Scientist: The target is a Streptomyces DUF892 family protein: MADSHPDPGRALTVYLNDHLAGATAGVALARRLARHRPASGTAGELAALAAEVRDDRARLRALMRELGVPSRRSLALGAALAERLGRLKPNGRLLRTAEARDVVELEAMLLGVQGKAALWRALAVLPRIAATGRAAEVRMLLTRAERQTHLLERLRTEATRRTLSTPEPTR

The starting minibinder is: MKKLDDDIIIYALFQLFLNKPDLSEEELKEFAKKIEKAVDENDYDKVLEILREYLGPGVKPTIEIDDDDEIYIDAEEEN

Predicted complex (target, then binder):
Amino acid sequence: MADSHPDPGRALTVYLNDHLAGATAGVALARRLARHRPASGTAGELAALAAEVRDDRARLRALMRELGVPSRRSLALGAALAERLGRLKPNGRLLRTAEARDVVELEAMLLGVQGKAALWRALAVLPRIAATGRAAEVRMLLTRAERQTHLLERLRTEATRRTLSTPEPTR
Amino acid sequence: MKKLDDDIIIYALFQLFLNKPDLSEEELKEFAKKIEKAVDENDYDKVLEILREYLGPGVKPTIEIDDDDEIYIDAEEEN
């Protein structure tokens, strides 16, 4: 095969590196959730989630290596992330209250896992993913993301009931 | 000493955003540029110095290595 660098790889490179950045943020958020919620049953579930999110990221990186997609970001990585975070400024203010922090962080993690599920679905339809021999792994990762979604939906519901649903104090 | 990579840029910006959500986009970009330079120089102490500068005295940043040798940044409120 002649030495060539396919131009169609640029769109995939940007797409995968954007999701890798999100996965990296997801690792940080999942770790934060696990460390700040030491309640026994919830703590175990969040620790398992954090381990899975770390593994999901490692598997994405491995897939990118097999595809020849560099995991290194351009000099614009910091600027692009800063721009996205600046647009979230009103939501960031809720992170300073302890009660709302639980709901906001669980919601952010849930949205990140749903974006990850979208990634796996997109990869599942790409012929070059099938050529890697990793189609079954991508399907497993999608199933895992769906289970993570259900866990986070339950935890978010519990946090909402605890923090945003305040009954009148007539006790 | 493990080589710093672009993950540190993501972690640092995320920690700054969580602790200083009122910073402007321009301030976040300036921070990111400083962190990118420190990462390129593989300078752990400089990353922490920049984080302390932006986070202020009430938040202590740390660089941690987990059991899988992955590097990340935490920032914990003091007192």

Where do they meet?

Colleague: Binder helices 1 and 2 cover a largely nonpolar helical surface, including target Ala25, Ala28, Gly78 and Leu81. Acidic binder residues reach the surrounding arginines. All structures and binding outcomes here are computed, not measured.

Scientist: Take the best design so far as the baseline. Would one expect Glu64His to bind less well?

Colleague: No, comparable binding is expected. Glu64, on strand 1, forms a salt bridge with target Arg31, while histidine makes no lasting contact. The bridge seems dispensable. Only improvements carry forward, so the baseline stays.

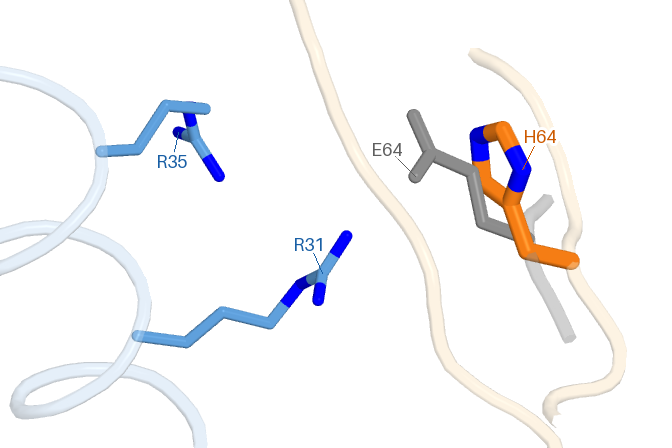
Glu64His near target Arg31 and Arg35, with the old side chain gray, the new one orange and target residues blue. The close-ups each come from a single predicted structure, whose polar contacts are dashed; some don't hold up in repeat predictions, and the text doesn't count them.

Scientist: How does Glu36Asp compare with the baseline?

Colleague: Its predicted affinity matches closely. The shorter helix 2 side chain trades a hydrogen bond to the target's Gly78 backbone for a salt bridge with Arg73 and contact with Leu75, perhaps an even exchange.

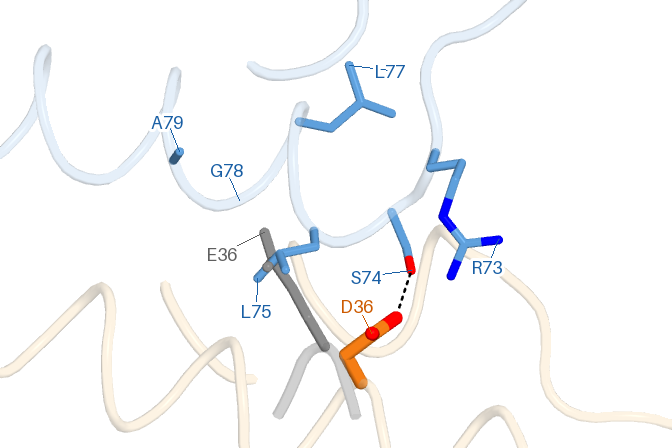
Glu36Asp near target Arg73, Leu75 and Gly78.

Scientist: Does Ile10Asp/Glu36Asn do anything to binding?

Colleague: Yes, it weakens predicted binding. Ile10, on helix 1, nestles among target Ala21, Thr24, Ala25, Leu77 and Leu81; aspartate reaches only Thr24 and Arg73. Binder Asn36 loses the backbone hydrogen bond, and the binder shifts. Charge in a nonpolar patch is plausibly costly, though either substitution could be responsible.

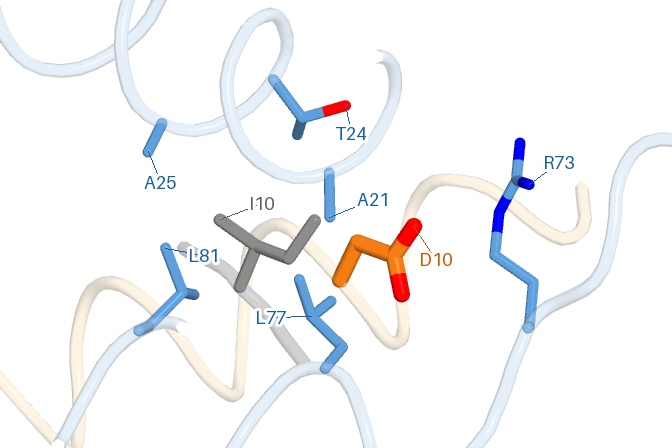
Ile10Asp near target Thr24, Arg73, Leu77 and Leu81.

Scientist: Is Asp7Tyr/Tyr11Glu enhancing, neutral or detrimental?

Colleague: Neutral, as modelled. On helix 1, Tyr7 gives up salt bridges to target Arg57 and Arg61 and rests against Thr24 and Val27. Binder Glu11 leaves target Thr24 and Ala28 to pair with Arg32 and Arg35. The binder repositions, and gains may offset losses.

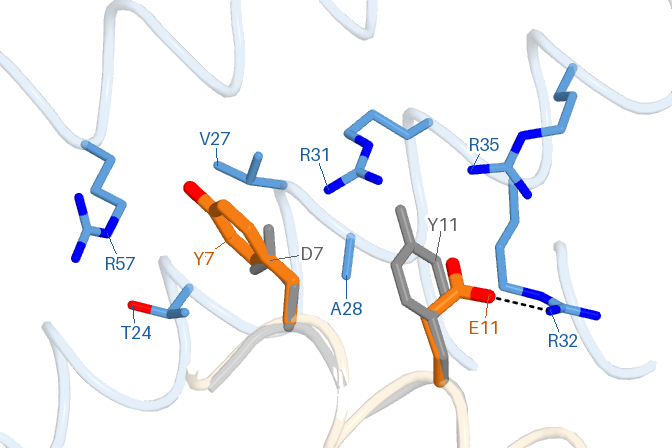
Asp7Tyr/Tyr11Glu near target Thr24, Val27, Arg32 and Arg35, with the old binder overlaid on the new pose.

Scientist: Does the Asp74Tyr variant lose affinity?

Colleague: No, predicted affinity is preserved. Asp74, on strand 2, forms salt bridges with target Arg31 and Arg35. Tyrosine hydrogen-bonds to the first and lies against the second, keeping both partners without the charge.

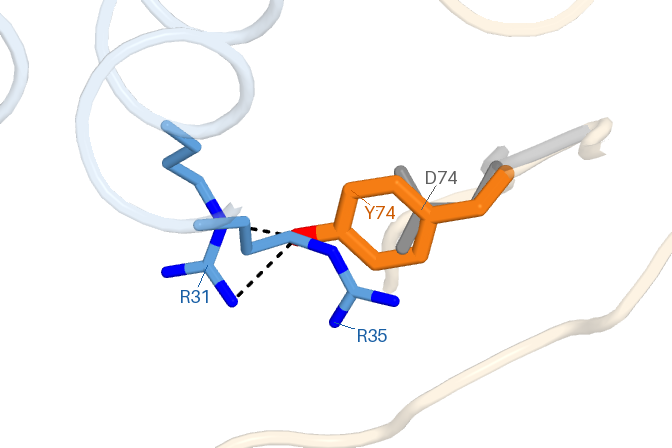
Asp74Tyr near target Arg31 and Arg35.

Scientist: What does Asp7Glu do to affinity?

Colleague: Nothing meaningful is predicted. The longer acid keeps the bridge to target Arg57 but loses Arg61 and Thr24, suggesting those two contacts add little.

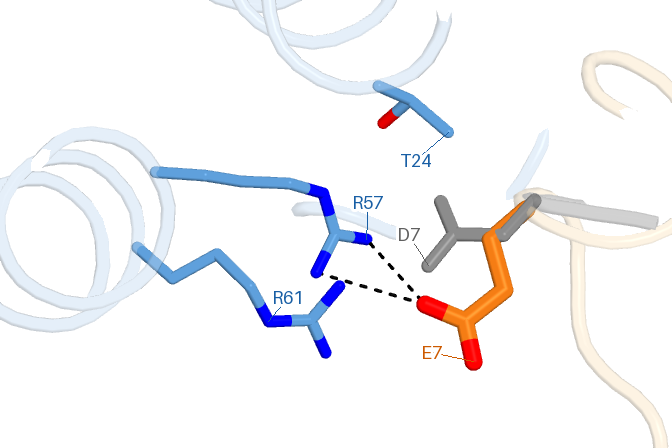
Asp7Glu near target Thr24, Arg57 and Arg61.

Scientist: Is Phe14Gly predicted to bind less well than the baseline?

Colleague: No, comparable binding is expected. This helix 1 ring covers target Ala28 and Leu29, and glycine holds neither. Removing a large hydrophobic group usually costs something, so the contacts don't explain this result.

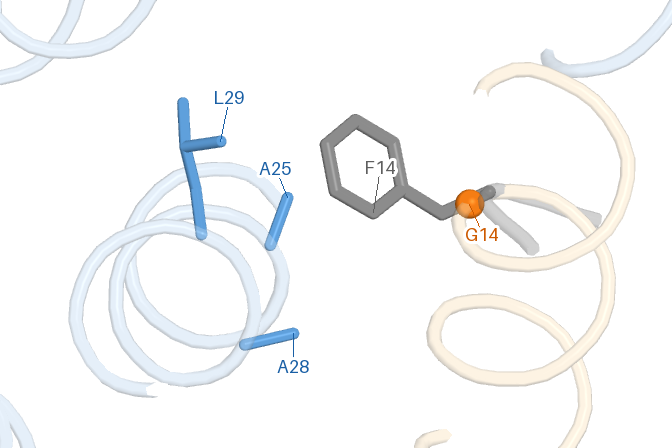
Phe14Gly near target Ala25, Ala28 and Leu29.

Scientist: How does Asp74Thr measure up to the baseline?

Colleague: It is a close match in computed affinity. Threonine only grazes target Arg31, and both salt bridges go. Together with the tyrosine variant, this suggests position 74 needs no charge.

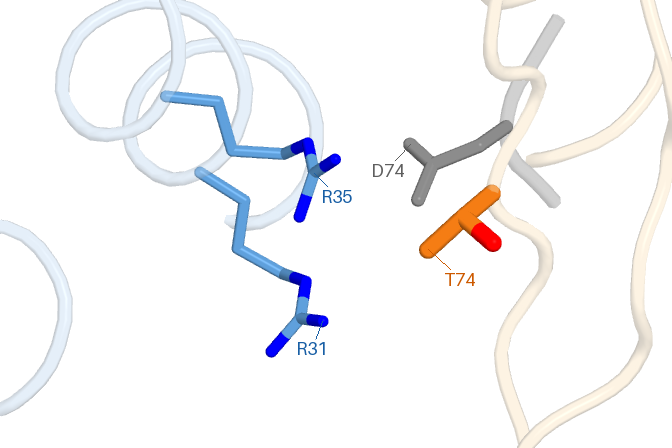
Asp74Thr near target Arg31 and Arg35.

Scientist: Does Leu13Asn affect binding at all?

Colleague: Yes, predicted binding is far weaker. Leu13, on helix 1, sits against target Gly78 and Leu81. With asparagine, the binder cannot be placed reliably, so its contacts are unknown. Glycine leaves room for close nonpolar packing, which a polar amide probably supplies poorly.

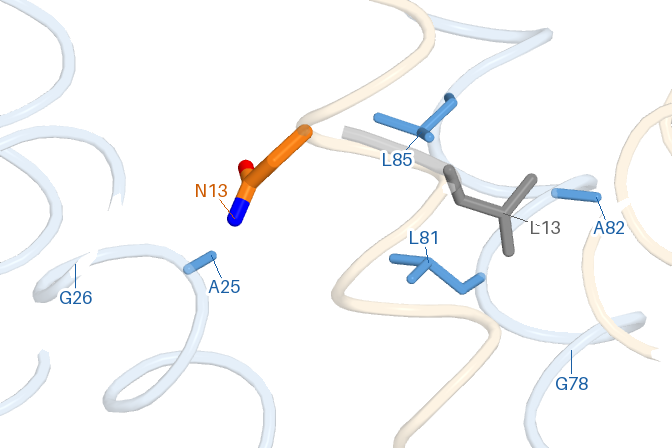
Leu13Asn overlaid on the earlier design's pose, near target Gly78 and Leu81.

Scientist: How would you classify Pro21Val/Lys29Ser?

Colleague: Detrimental to predicted affinity. Loop residue Pro21 touches target Arg96, while Lys29 on helix 2 lies against target Ala79 and Ala82. Neither replacement holds a contact, and the binder moves. Lost packing or lost loop rigidity could be responsible.

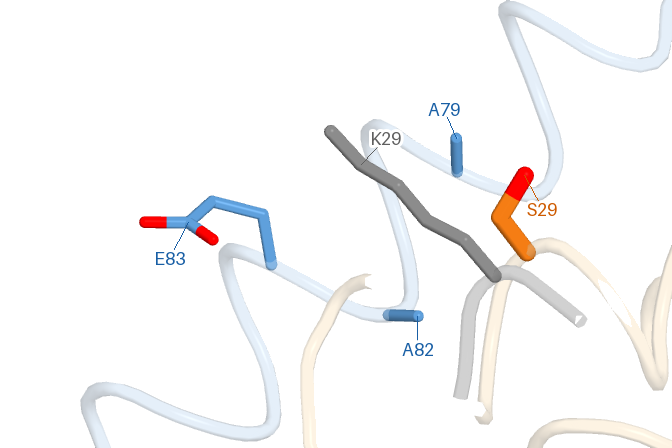
Lys29Ser near target Ala79, Ala82 and Glu83.

Scientist: Does Asp22Tyr/Leu23Glu cost affinity?

Colleague: No, modelled affinity is preserved. In the loop, Asp22 forms salt bridges with target Arg93 and Arg96, and its backbone hydrogen-bonds to target Lys89. Tyrosine merely brushes target Ala82 and Gly86 as the binder shifts, while binder Glu23 loses leucine's faint contact with target Lys89. These loop interactions appear expendable.

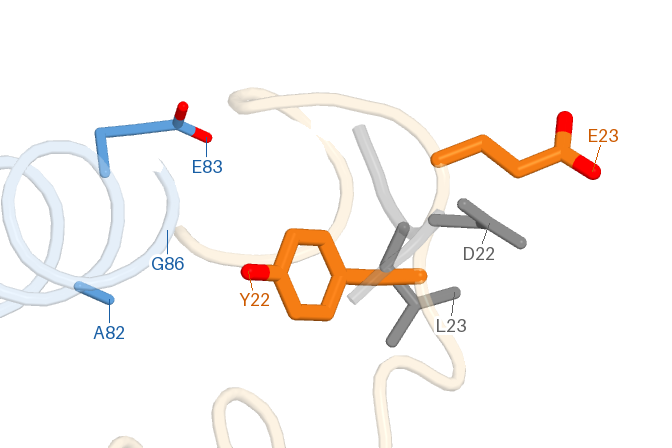
Asp22Tyr/Leu23Glu near target Ala82, Glu83 and Gly86, with the old binder overlaid on the new pose.

Scientist: What does Ala32Gln do to affinity?

Colleague: It raises predicted affinity greatly and becomes the baseline. Ala32, on helix 2, simply touches target Gly78, whereas glutamine hydrogen-bonds to the backbone of both Ser74 and Gly78. Its long polar side chain probably anchors the helix. The binder also resettles, bringing its Leu13 onto target Leu77 and its Phe17 onto target Ala82, and separating its Glu25 from the like-charged target Glu83.

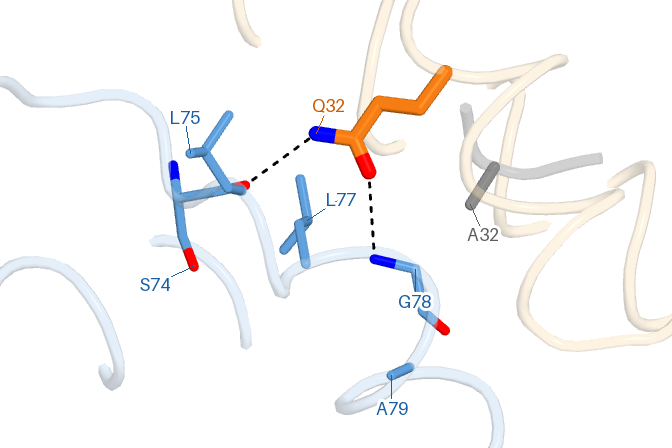
Ala32Gln near target Ser74, Leu77 and Gly78.

Scientist: Would one expect Asp6Asn/Tyr72Met to bind less well than this baseline?

Colleague: Yes, it is predicted to bind much less well. Asp6, on helix 1, now has a salt bridge to target Arg73; asparagine instead hydrogen-bonds to that arginine and the neighbouring Arg72 backbone. On strand 2, methionine scarcely reaches target Val27 and Arg31, which the tyrosine covers. The binder shifts, and its Ile10 and Leu13 leave target Leu77. The lost charge, the lost ring or both may matter.

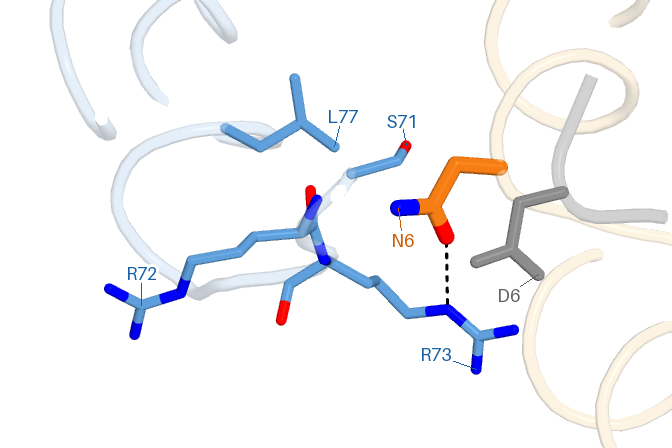
Asp6Asn near target Arg72, Arg73 and Leu77.

Scientist: How does Ile10Val/Leu28Val compare?

Colleague: It outperforms the baseline in predicted affinity, so both substitutions carry forward. Val10 stays nonpolar and keeps target Thr24 and Ala25, but releases Ala21 and Leu77. On helix 2, Leu28 skims target Gly78 and Ala82, and valine skims only Gly78. These contacts don't explain the gain, and neither substitution can be credited alone.

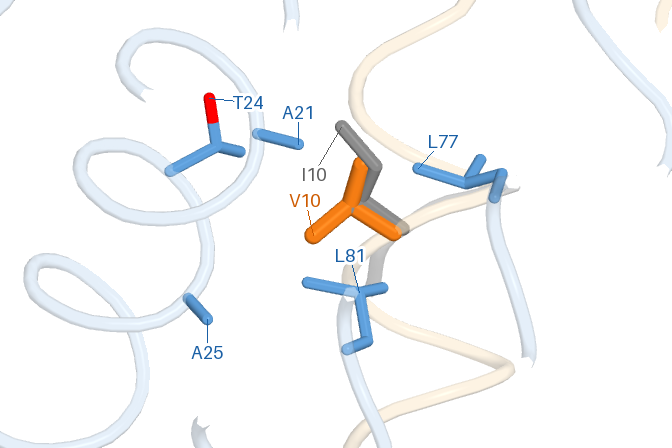
Ile10Val near target Ala21, Thr24, Ala25 and Leu77.

Scientist: Does Asp6Trp change binding?

Colleague: Yes, it weakens computed binding. Tryptophan spreads across target Leu20, Ala21, Thr24, Arg73 and Leu77, but cannot form the Arg73 salt bridge, and binder Glu36 loses that arginine too. The asparagine variant also lacks the bridge, suggesting charge matters more here than bulk.

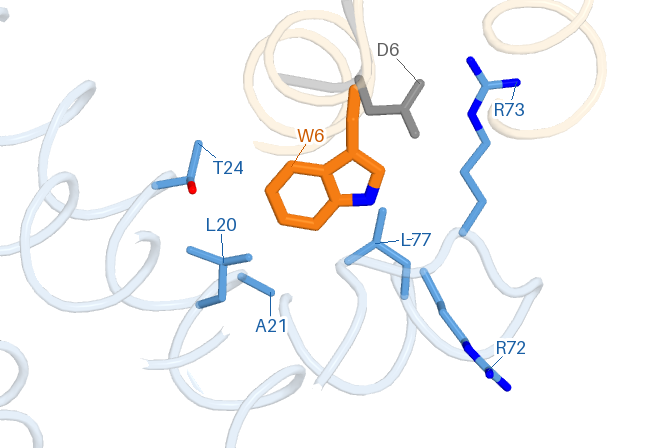
Asp6Trp near target Leu20, Thr24, Arg73 and Leu77.

Scientist: Is Glu76Asp enhancing, neutral or detrimental?

Colleague: Neutral, by prediction. Glu76, on strand 2, has no stable partner, while aspartate pairs with target Arg35. Water may compete too well for that bridge to add much.

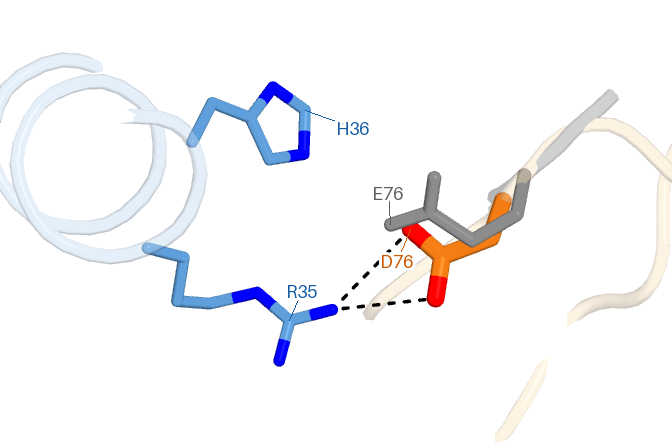
Glu76Asp near target Arg35 and His36.

Scientist: Does the Glu25Lys variant lose affinity?

Colleague: No, affinity is expected to hold. In this baseline, neither side chain at this helix 2 position engages the target persistently, which probably explains why charge reversal is tolerated.

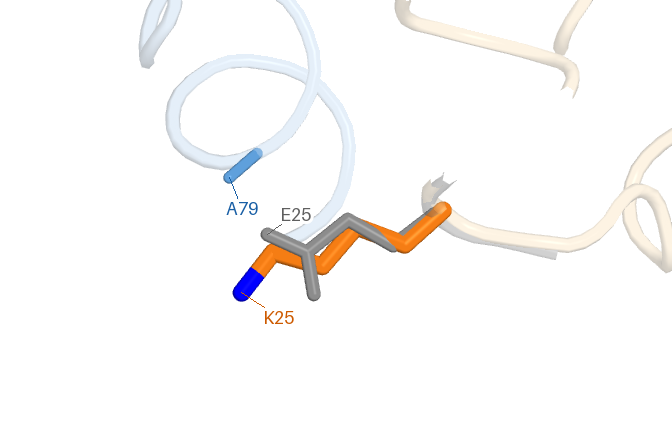
Glu25Lys near target Ala79.

Scientist: What does Val10Ile/Gln32Ala do to affinity?

Colleague: It lowers predicted affinity. Ile10 regains target Ala21, but binder Ala32 loses the hydrogen bonds to target Ser74 and Gly78 and the contact with Leu77, only grazing Leu75. Binder Leu13 also leaves target Leu77 and Gly78. Losing glutamine is the likelier cause, given its effect alone, though isoleucine may contribute.

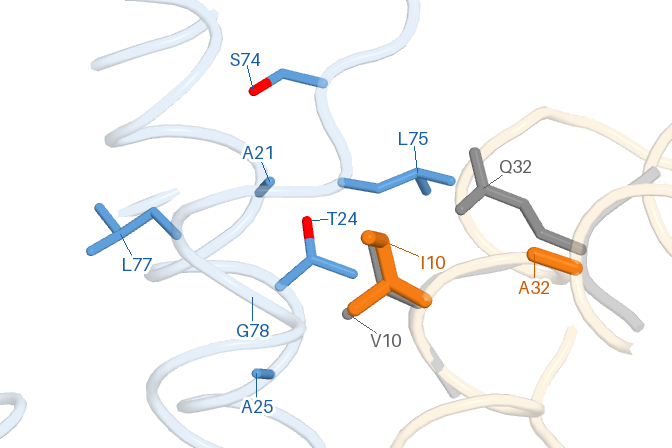
Val10Ile/Gln32Ala near target Ala21, Ser74, Leu77 and Gly78.

Scientist: Which design is best overall?

Colleague: Ile10Val/Leu28Val/Ala32Gln, which has a confidently modelled interface and is predicted to bind far better than the start: MKKLDDDIIVYALFQLFLNKPDLSEEEVKEFQKKIEKAVDENDYDKVLEILREYLGPGVKPTIEIDDDDEIYIDAEEEN

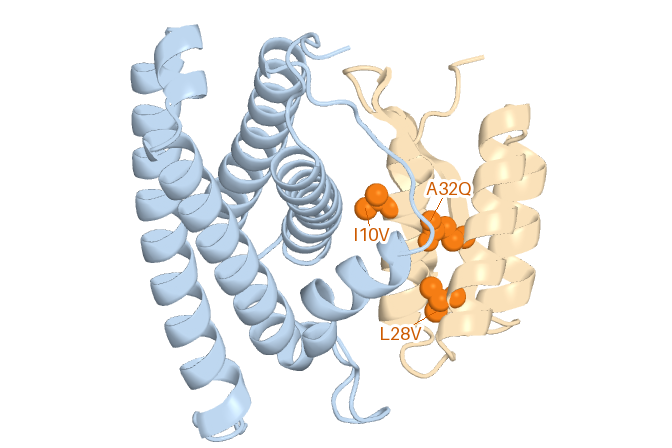
The final complex, with the target pale blue, the binder pale orange and the Ile10Val/Leu28Val/Ala32Gln side chains as orange spheres.

Scientist: What does this target want from a binder?

Colleague: The predictions favor glutamine at binder position 32 to reach the target's Ser74 and Gly78 backbone, leucine at 13 against target Gly78 and Leu81, and an acid at 6 facing target Arg73. Paired substitutions give less direct support to valines at 10 and 28, and to keeping binder Pro21, Lys29 and Tyr72.

They argue against a polar amide at 13, bulk in place of charge at 6, and probably an acid at 10. Salt bridges from binder positions 7, 22, 64, 74 and 76 come and go with little predicted effect, so they deserve lower priority than the contacts around target Arg73 through Leu81.